The target was a serine/threonine protein kinase from Cystobacterineae.

Target sequence: MFVGESAWVVLDANQTSTSPVTLYEGNIESILEEDLGLLEAPARLYGRVWTSGPQAIIRYYSAQPMNGGDQVPICAVARLGLGQLRKRPESKPGTAIVDSPHAGVYIVNEFR

Starting minibinder sequence: GLAELYAAMEEAARRVNSYGDYREAIEELVRALERVLGPRLTPRGVNAFINQFWELIMEIKKRQQ

All structures and outcomes here came from computation, not from experiment.

## Design 1

The binder received glutamine in place of Asn17, alanine in place of Ser18 and arginine in place of Lys62. The original residues only grazed the target, around Ala41, Pro42 and Met66 to Gly68. The combination was predicted to be very damaging. No reliable pose emerged, leaving the cause unclear.

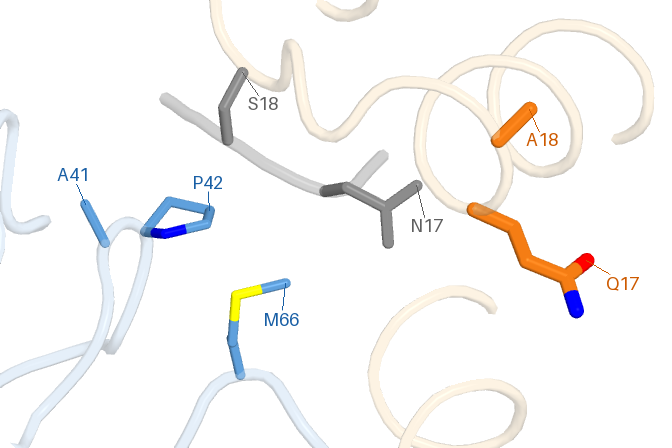
Gln17 and Ala18 overlaid on the earlier pose near target Ala41, Pro42 and Met66, with old side chains gray, new ones orange and target residues blue. These views use one predicted model apiece and draw its polar contacts as dashes; only those that persist from model to model count as bonds in the text.

## Design 2

Valine went in place of Met58, which lay on the binder's third helix against target Gln64 and Met66. By the model, this design was far more likely to bind, and it became the running best. Val58 kept only Gln64, but binder Trp54 gained target Pro65 and Met66, and binder Ile57 also reached Met66. The shorter side chain probably let its neighbors settle closer, outweighing binder Tyr19's loss of target Val10 and Ile31.

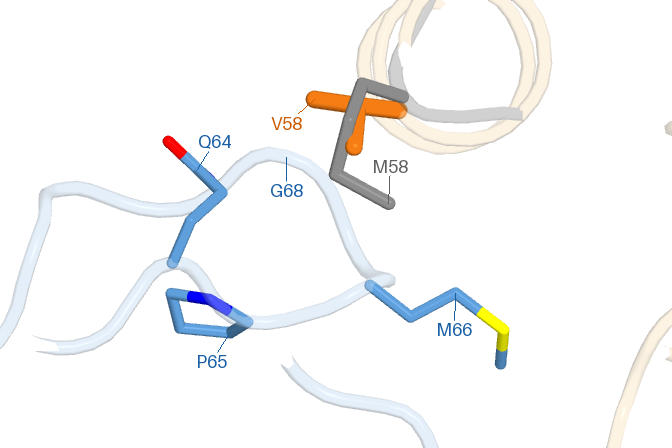
Valine in place of Met58, near target Gln64, Pro65 and Met66.

## Design 3

Alanine was put in place of both Asn17, which brushed target Met66, and Tyr22, a second-helix residue resting on target Ile31 and Pro42. Binding became much less likely in the model, which found no dependable pose. Losing the ring's hydrophobic cover was a plausible cause, though neither change was tested alone.

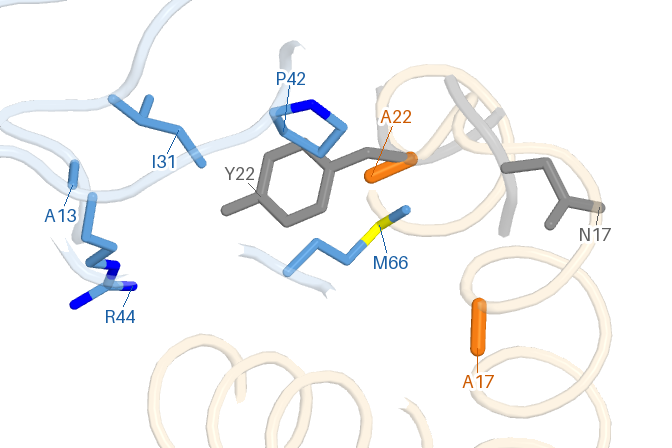
Ala17 and Ala22 overlaid on the earlier pose, near target Ile31, Pro42 and Met66.

## Design 4

This design had tryptophan in place of Val16, methionine in place of Arg23 and glutamine in place of Asn51. Val16 had skimmed target Met66, Arg23 had skimmed target Gln15 to Ser17, and Asn51 had hydrogen-bonded to target Arg44. The predicted damage was severe, with no convincing placement. Added bulk or a disturbed hydrogen bond may have contributed.

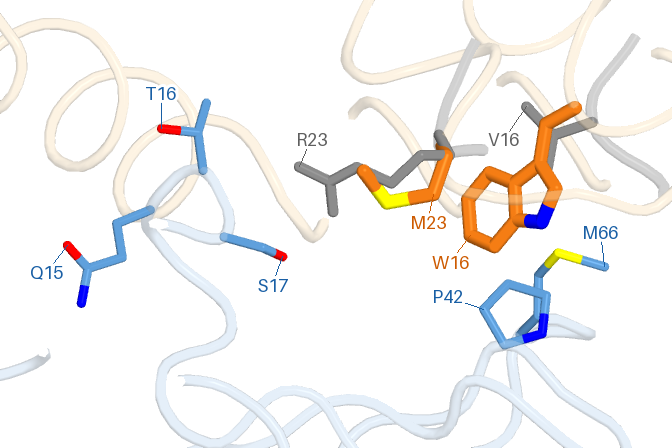
Trp16 and Met23 overlaid on the earlier pose, near target Gln15, Thr16 and Met66.

## Design 5

Glutamine was tried in place of Ile50, a third-helix residue nestled against target Asn14 and Gln15. This was predicted to be highly damaging. Gln50 made no lasting contact and binder Trp54 lost target Ile31 and Pro65, although binder Tyr19 and Asn47 gained contacts. The branched hydrophobic side chain had probably helped seat the helix.

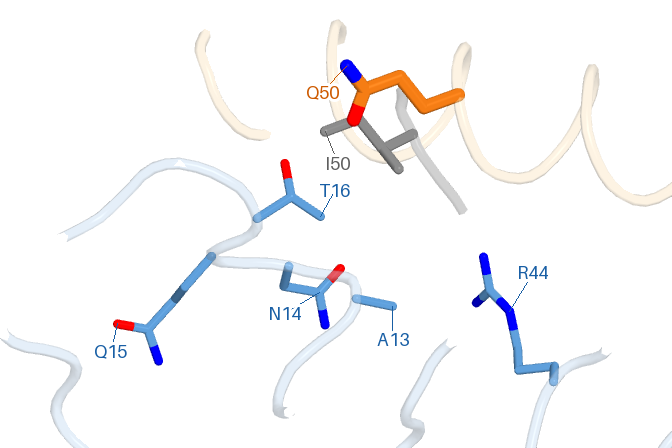
Glutamine in place of Ile50, near target Asn14 and Gln15.

## Design 6

The changes were tyrosine in place of Asn51, threonine in place of Lys62 and leucine in place of the terminal Gln65. On the target, the old residues respectively hydrogen-bonded to Arg44, leaned on Gly68 and hydrogen-bonded to the Asn67 backbone. The model judged binding far less likely. It could not settle on a pose, perhaps because both hydrogen-bonding residues were replaced.

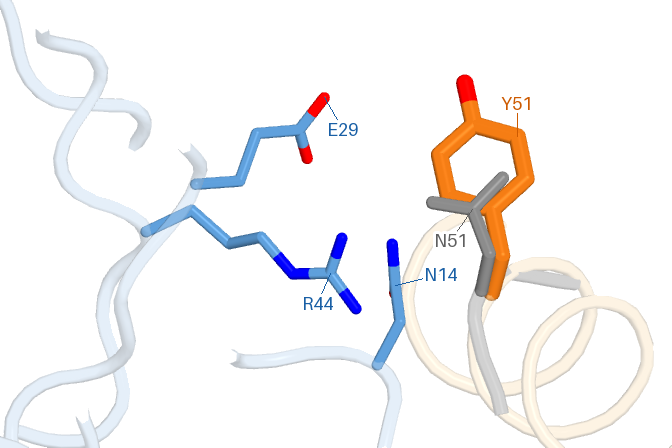
Tyr51 overlaid on the earlier pose, near target Asn14, Glu29 and Arg44.

## Design 7

The binder's first loop took isoleucine in place of Val16 and asparagine in place of Ser18, where it lightly touched target Met66, Ala41 and Pro42. The pair was predicted to be strongly damaging. No trustworthy pose remained, which such faint contacts did not explain.

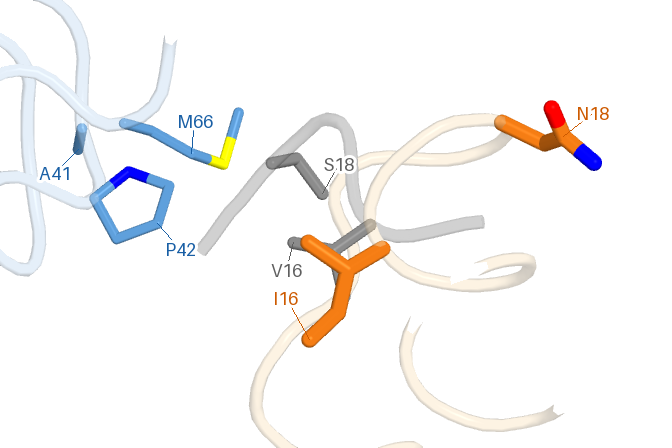
Ile16 and Asn18 overlaid on the earlier pose, near target Ala41, Pro42 and Met66.

## Design 8

Threonine went in place of Asn17, which grazed target Met66, and arginine in place of third-helix Asn47, which rested on target Asn14. Predicted to be advantageous, both changes entered the running best. Thr17 still only grazed its partner, while Arg47 kept Asn14 and added a salt bridge to target Asp12. That charge pairing may have helped, but it was not tested separately.

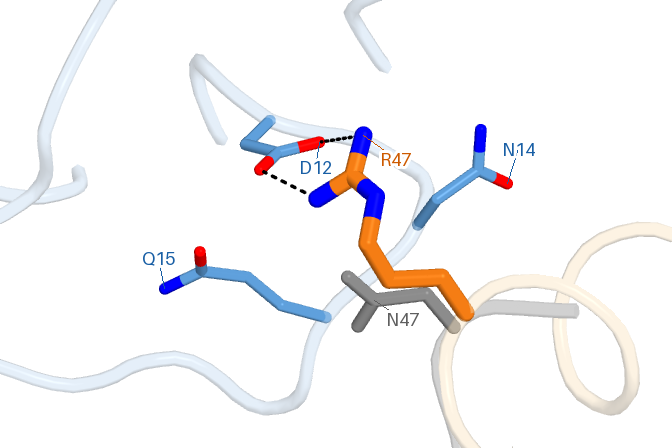
Arginine in place of Asn47, near target Asp12 and Asn14.

## Design 9

This design carried glutamate in place of Ile57 and alanine in place of Val58, which had lain against target Met66 and Gln64 respectively. By the model it was much less likely to bind, and its placement was uncertain. A charge beside methionine and a smaller neighbor plausibly undermined hydrophobic packing.

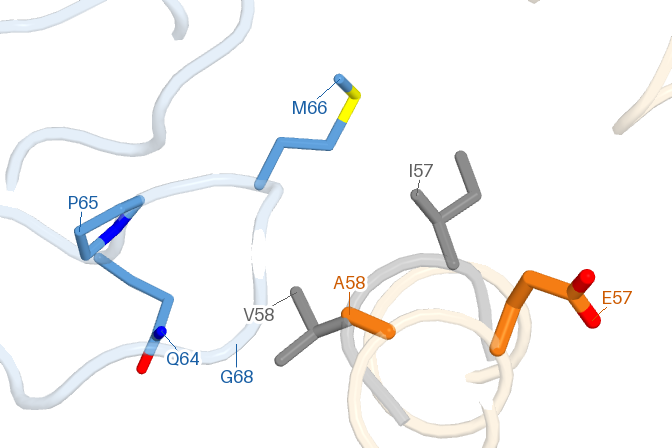
Glu57 and Ala58 overlaid on the earlier pose, near target Gln64 and Met66.

## Design 10

Glycine stood in place of Asn51, the hydrogen-bond partner of target Arg44. The change was predicted to be tolerated, making little difference, and was not kept. Gly51 only brushed target Asn14 and Arg44, while target Gln64 lost binder Val58 but gained a hydrogen bond from binder Trp54. The original bond seemed either dispensable or compensated.

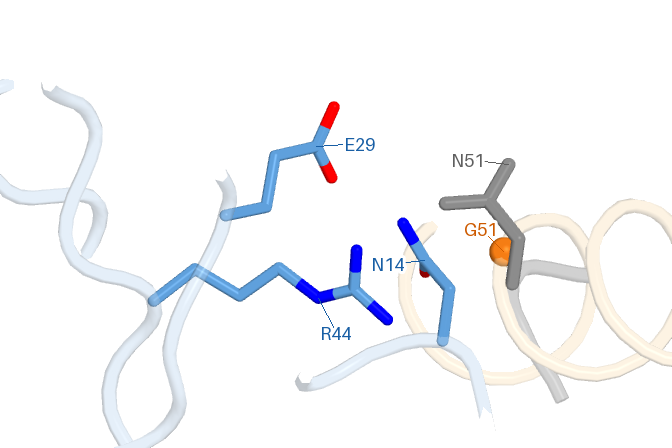
Glycine in place of Asn51, near target Asn14 and Arg44.

## Design 11

Asparagine in place of Ser18 accompanied phenylalanine in place of Trp54. The serine had skimmed target Ala41 and Pro42, while the tryptophan had spanned target Ile31, Pro42 to Arg44 and Gln64 to Met66. Binding was less likely, by the model. Asn18 touched what serine had, but Phe54 retained only Arg44 and Gln64. Despite new contacts from binder Val16 and Tyr19, the smaller ring probably covered too little.

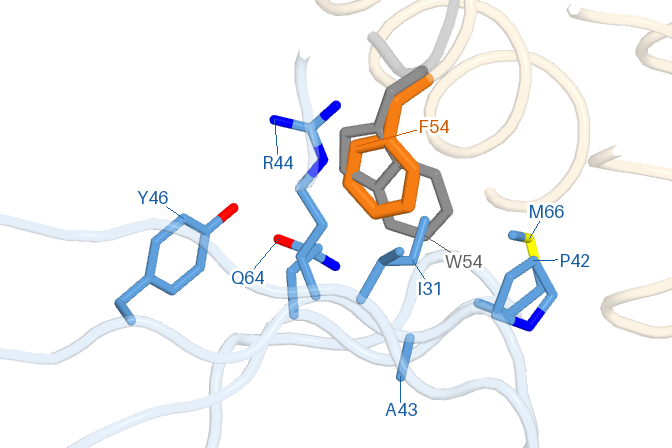
Phenylalanine in place of Trp54, near target Ile31, Pro42, Arg44 and Gln64.

## Design 12

Proline was put in place of Tyr22, which covered target Ile31 and Pro42. It was predicted to be severely damaging, and no credible pose was found. Proline both removed the aromatic ring and may have distorted the second helix.

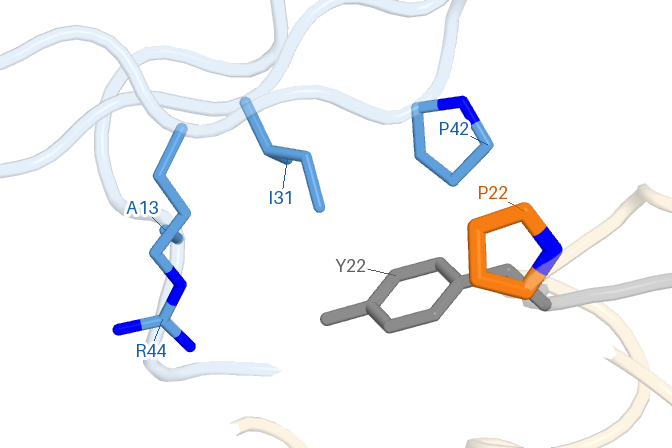
Pro22 overlaid on the earlier pose, near target Ile31 and Pro42.

## Design 13

Leucine went in place of Lys62, which met target Gly68 from the end of the third helix. The model found this design far less likely to bind. Leu62 kept that contact, but binder Trp54 lost packing against target Pro42, Ala43 and Pro65. Its new hydrogen bond to the Pro42 backbone, and binder Tyr19's return to target Val10, apparently did not compensate. The local contacts did not explain the shift.

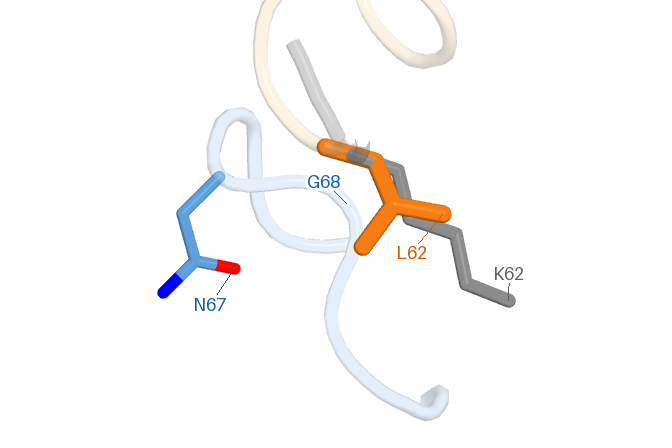
Leucine in place of Lys62, near target Asn67 and Gly68.

## Design 14

The binder received asparagine in place of Ser18, valine in place of Ile26 and asparagine in place of Glu55. Ser18 had grazed target Ala41 and Pro42, second-helix Ile26 had grazed target Thr16, and third-helix Glu55 had no consistent partner. Together the changes were predicted to be advantageous, and all joined the running best. Asn18 added a faint touch on target Met66, too little to explain the gain or assign credit.

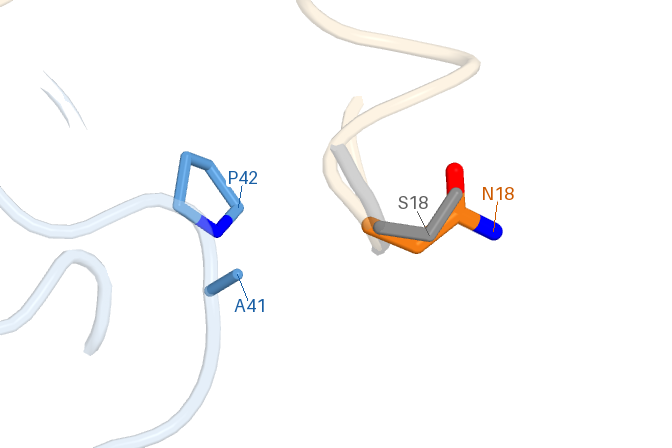
Asparagine in place of Ser18, near target Ala41 and Pro42.

## Design 15

Tyrosine in place of second-helix Val30 came with leucine in place of third-helix Lys61. The valine had brushed target Thr16, and the lysine had lain along target Met66 and Asn67. The pair was predicted to be very damaging. The pose was left unresolved, possibly through crowding by tyrosine or loss of lysine's polar reach.

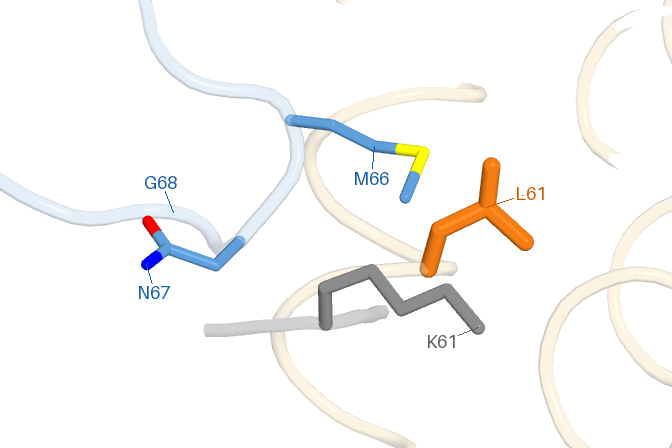
Leu61 overlaid on the earlier pose, near target Met66 and Asn67.

## Design 16

This design had aspartate in place of Asn51, valine in place of Ile57 and threonine in place of Lys61. Their target partners had been Arg44 for Asn51, Met66 for Ile57, and Met66 and Asn67 for Lys61. By the model, it was less likely to bind than the running best. Asp51 formed a salt bridge with target Arg44 but sat near target Glu29, so repulsion may have offset the attraction. Val57 and Thr61 kept their partners, while binder Val58 lost target Gln64 and binder Lys62 moved from target Gly68 to Gly69.

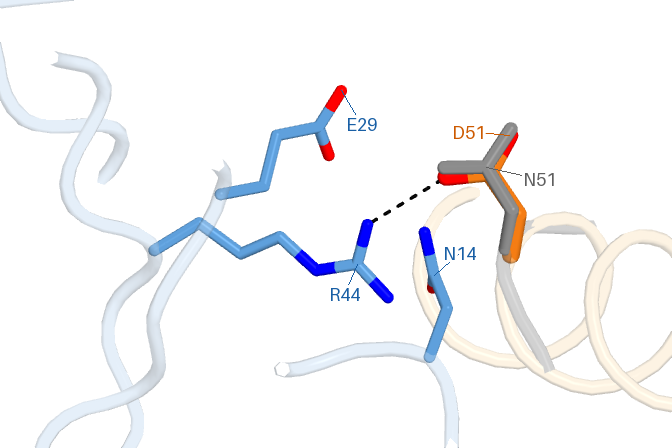
Aspartate in place of Asn51, near target Glu29 and Arg44.

## What the predictions favored

Design 14 was the best overall and, by the model, far more likely to bind than the start. It carried Thr17, Asn18, Val26, Arg47, Asn55 and Val58.

Final sequence: GLAELYAAMEEAARRVTNYGDYREAVEELVRALERVLGPRLTPRGVRAFINQFWNLIVEIKKRQQ

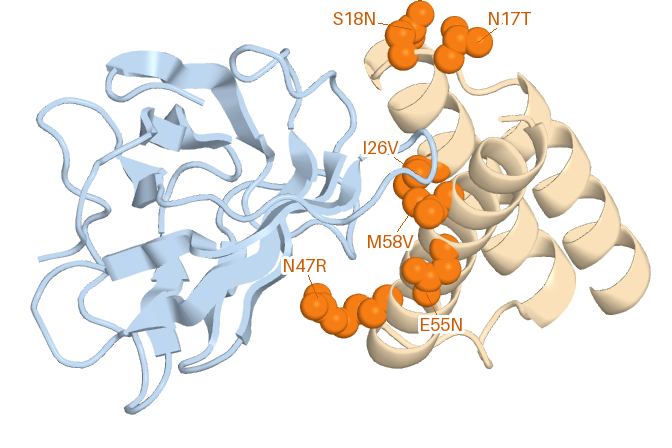
The final complex, with the target pale blue, the binder pale orange and side chains that differ from the start as orange spheres.

The predictions favored an interface centered on the binder's third helix, with Trp54's large ring spread across target Ile31, Pro42 to Arg44 and Gln64 to Met66. Around it they favored branched hydrophobic residues at binder positions 50, 57 and 58, notably the compact Val58, and an aromatic Tyr22 over target Ile31 and Pro42. Long polar side chains suited the edges: binder Arg47 by target Asp12, and binder Lys61, Lys62 and Gln65 along target Met66 to Gly68. Binder position 51 accepted asparagine or glycine.

The clearest binder changes to avoid were glutamine at 50, proline at 22 and leucine at 62. A smaller ring at 54, negative charge at 51 or 57, and extra bulk at 16 or 51 also looked unfavorable, though each was tried only alongside other changes.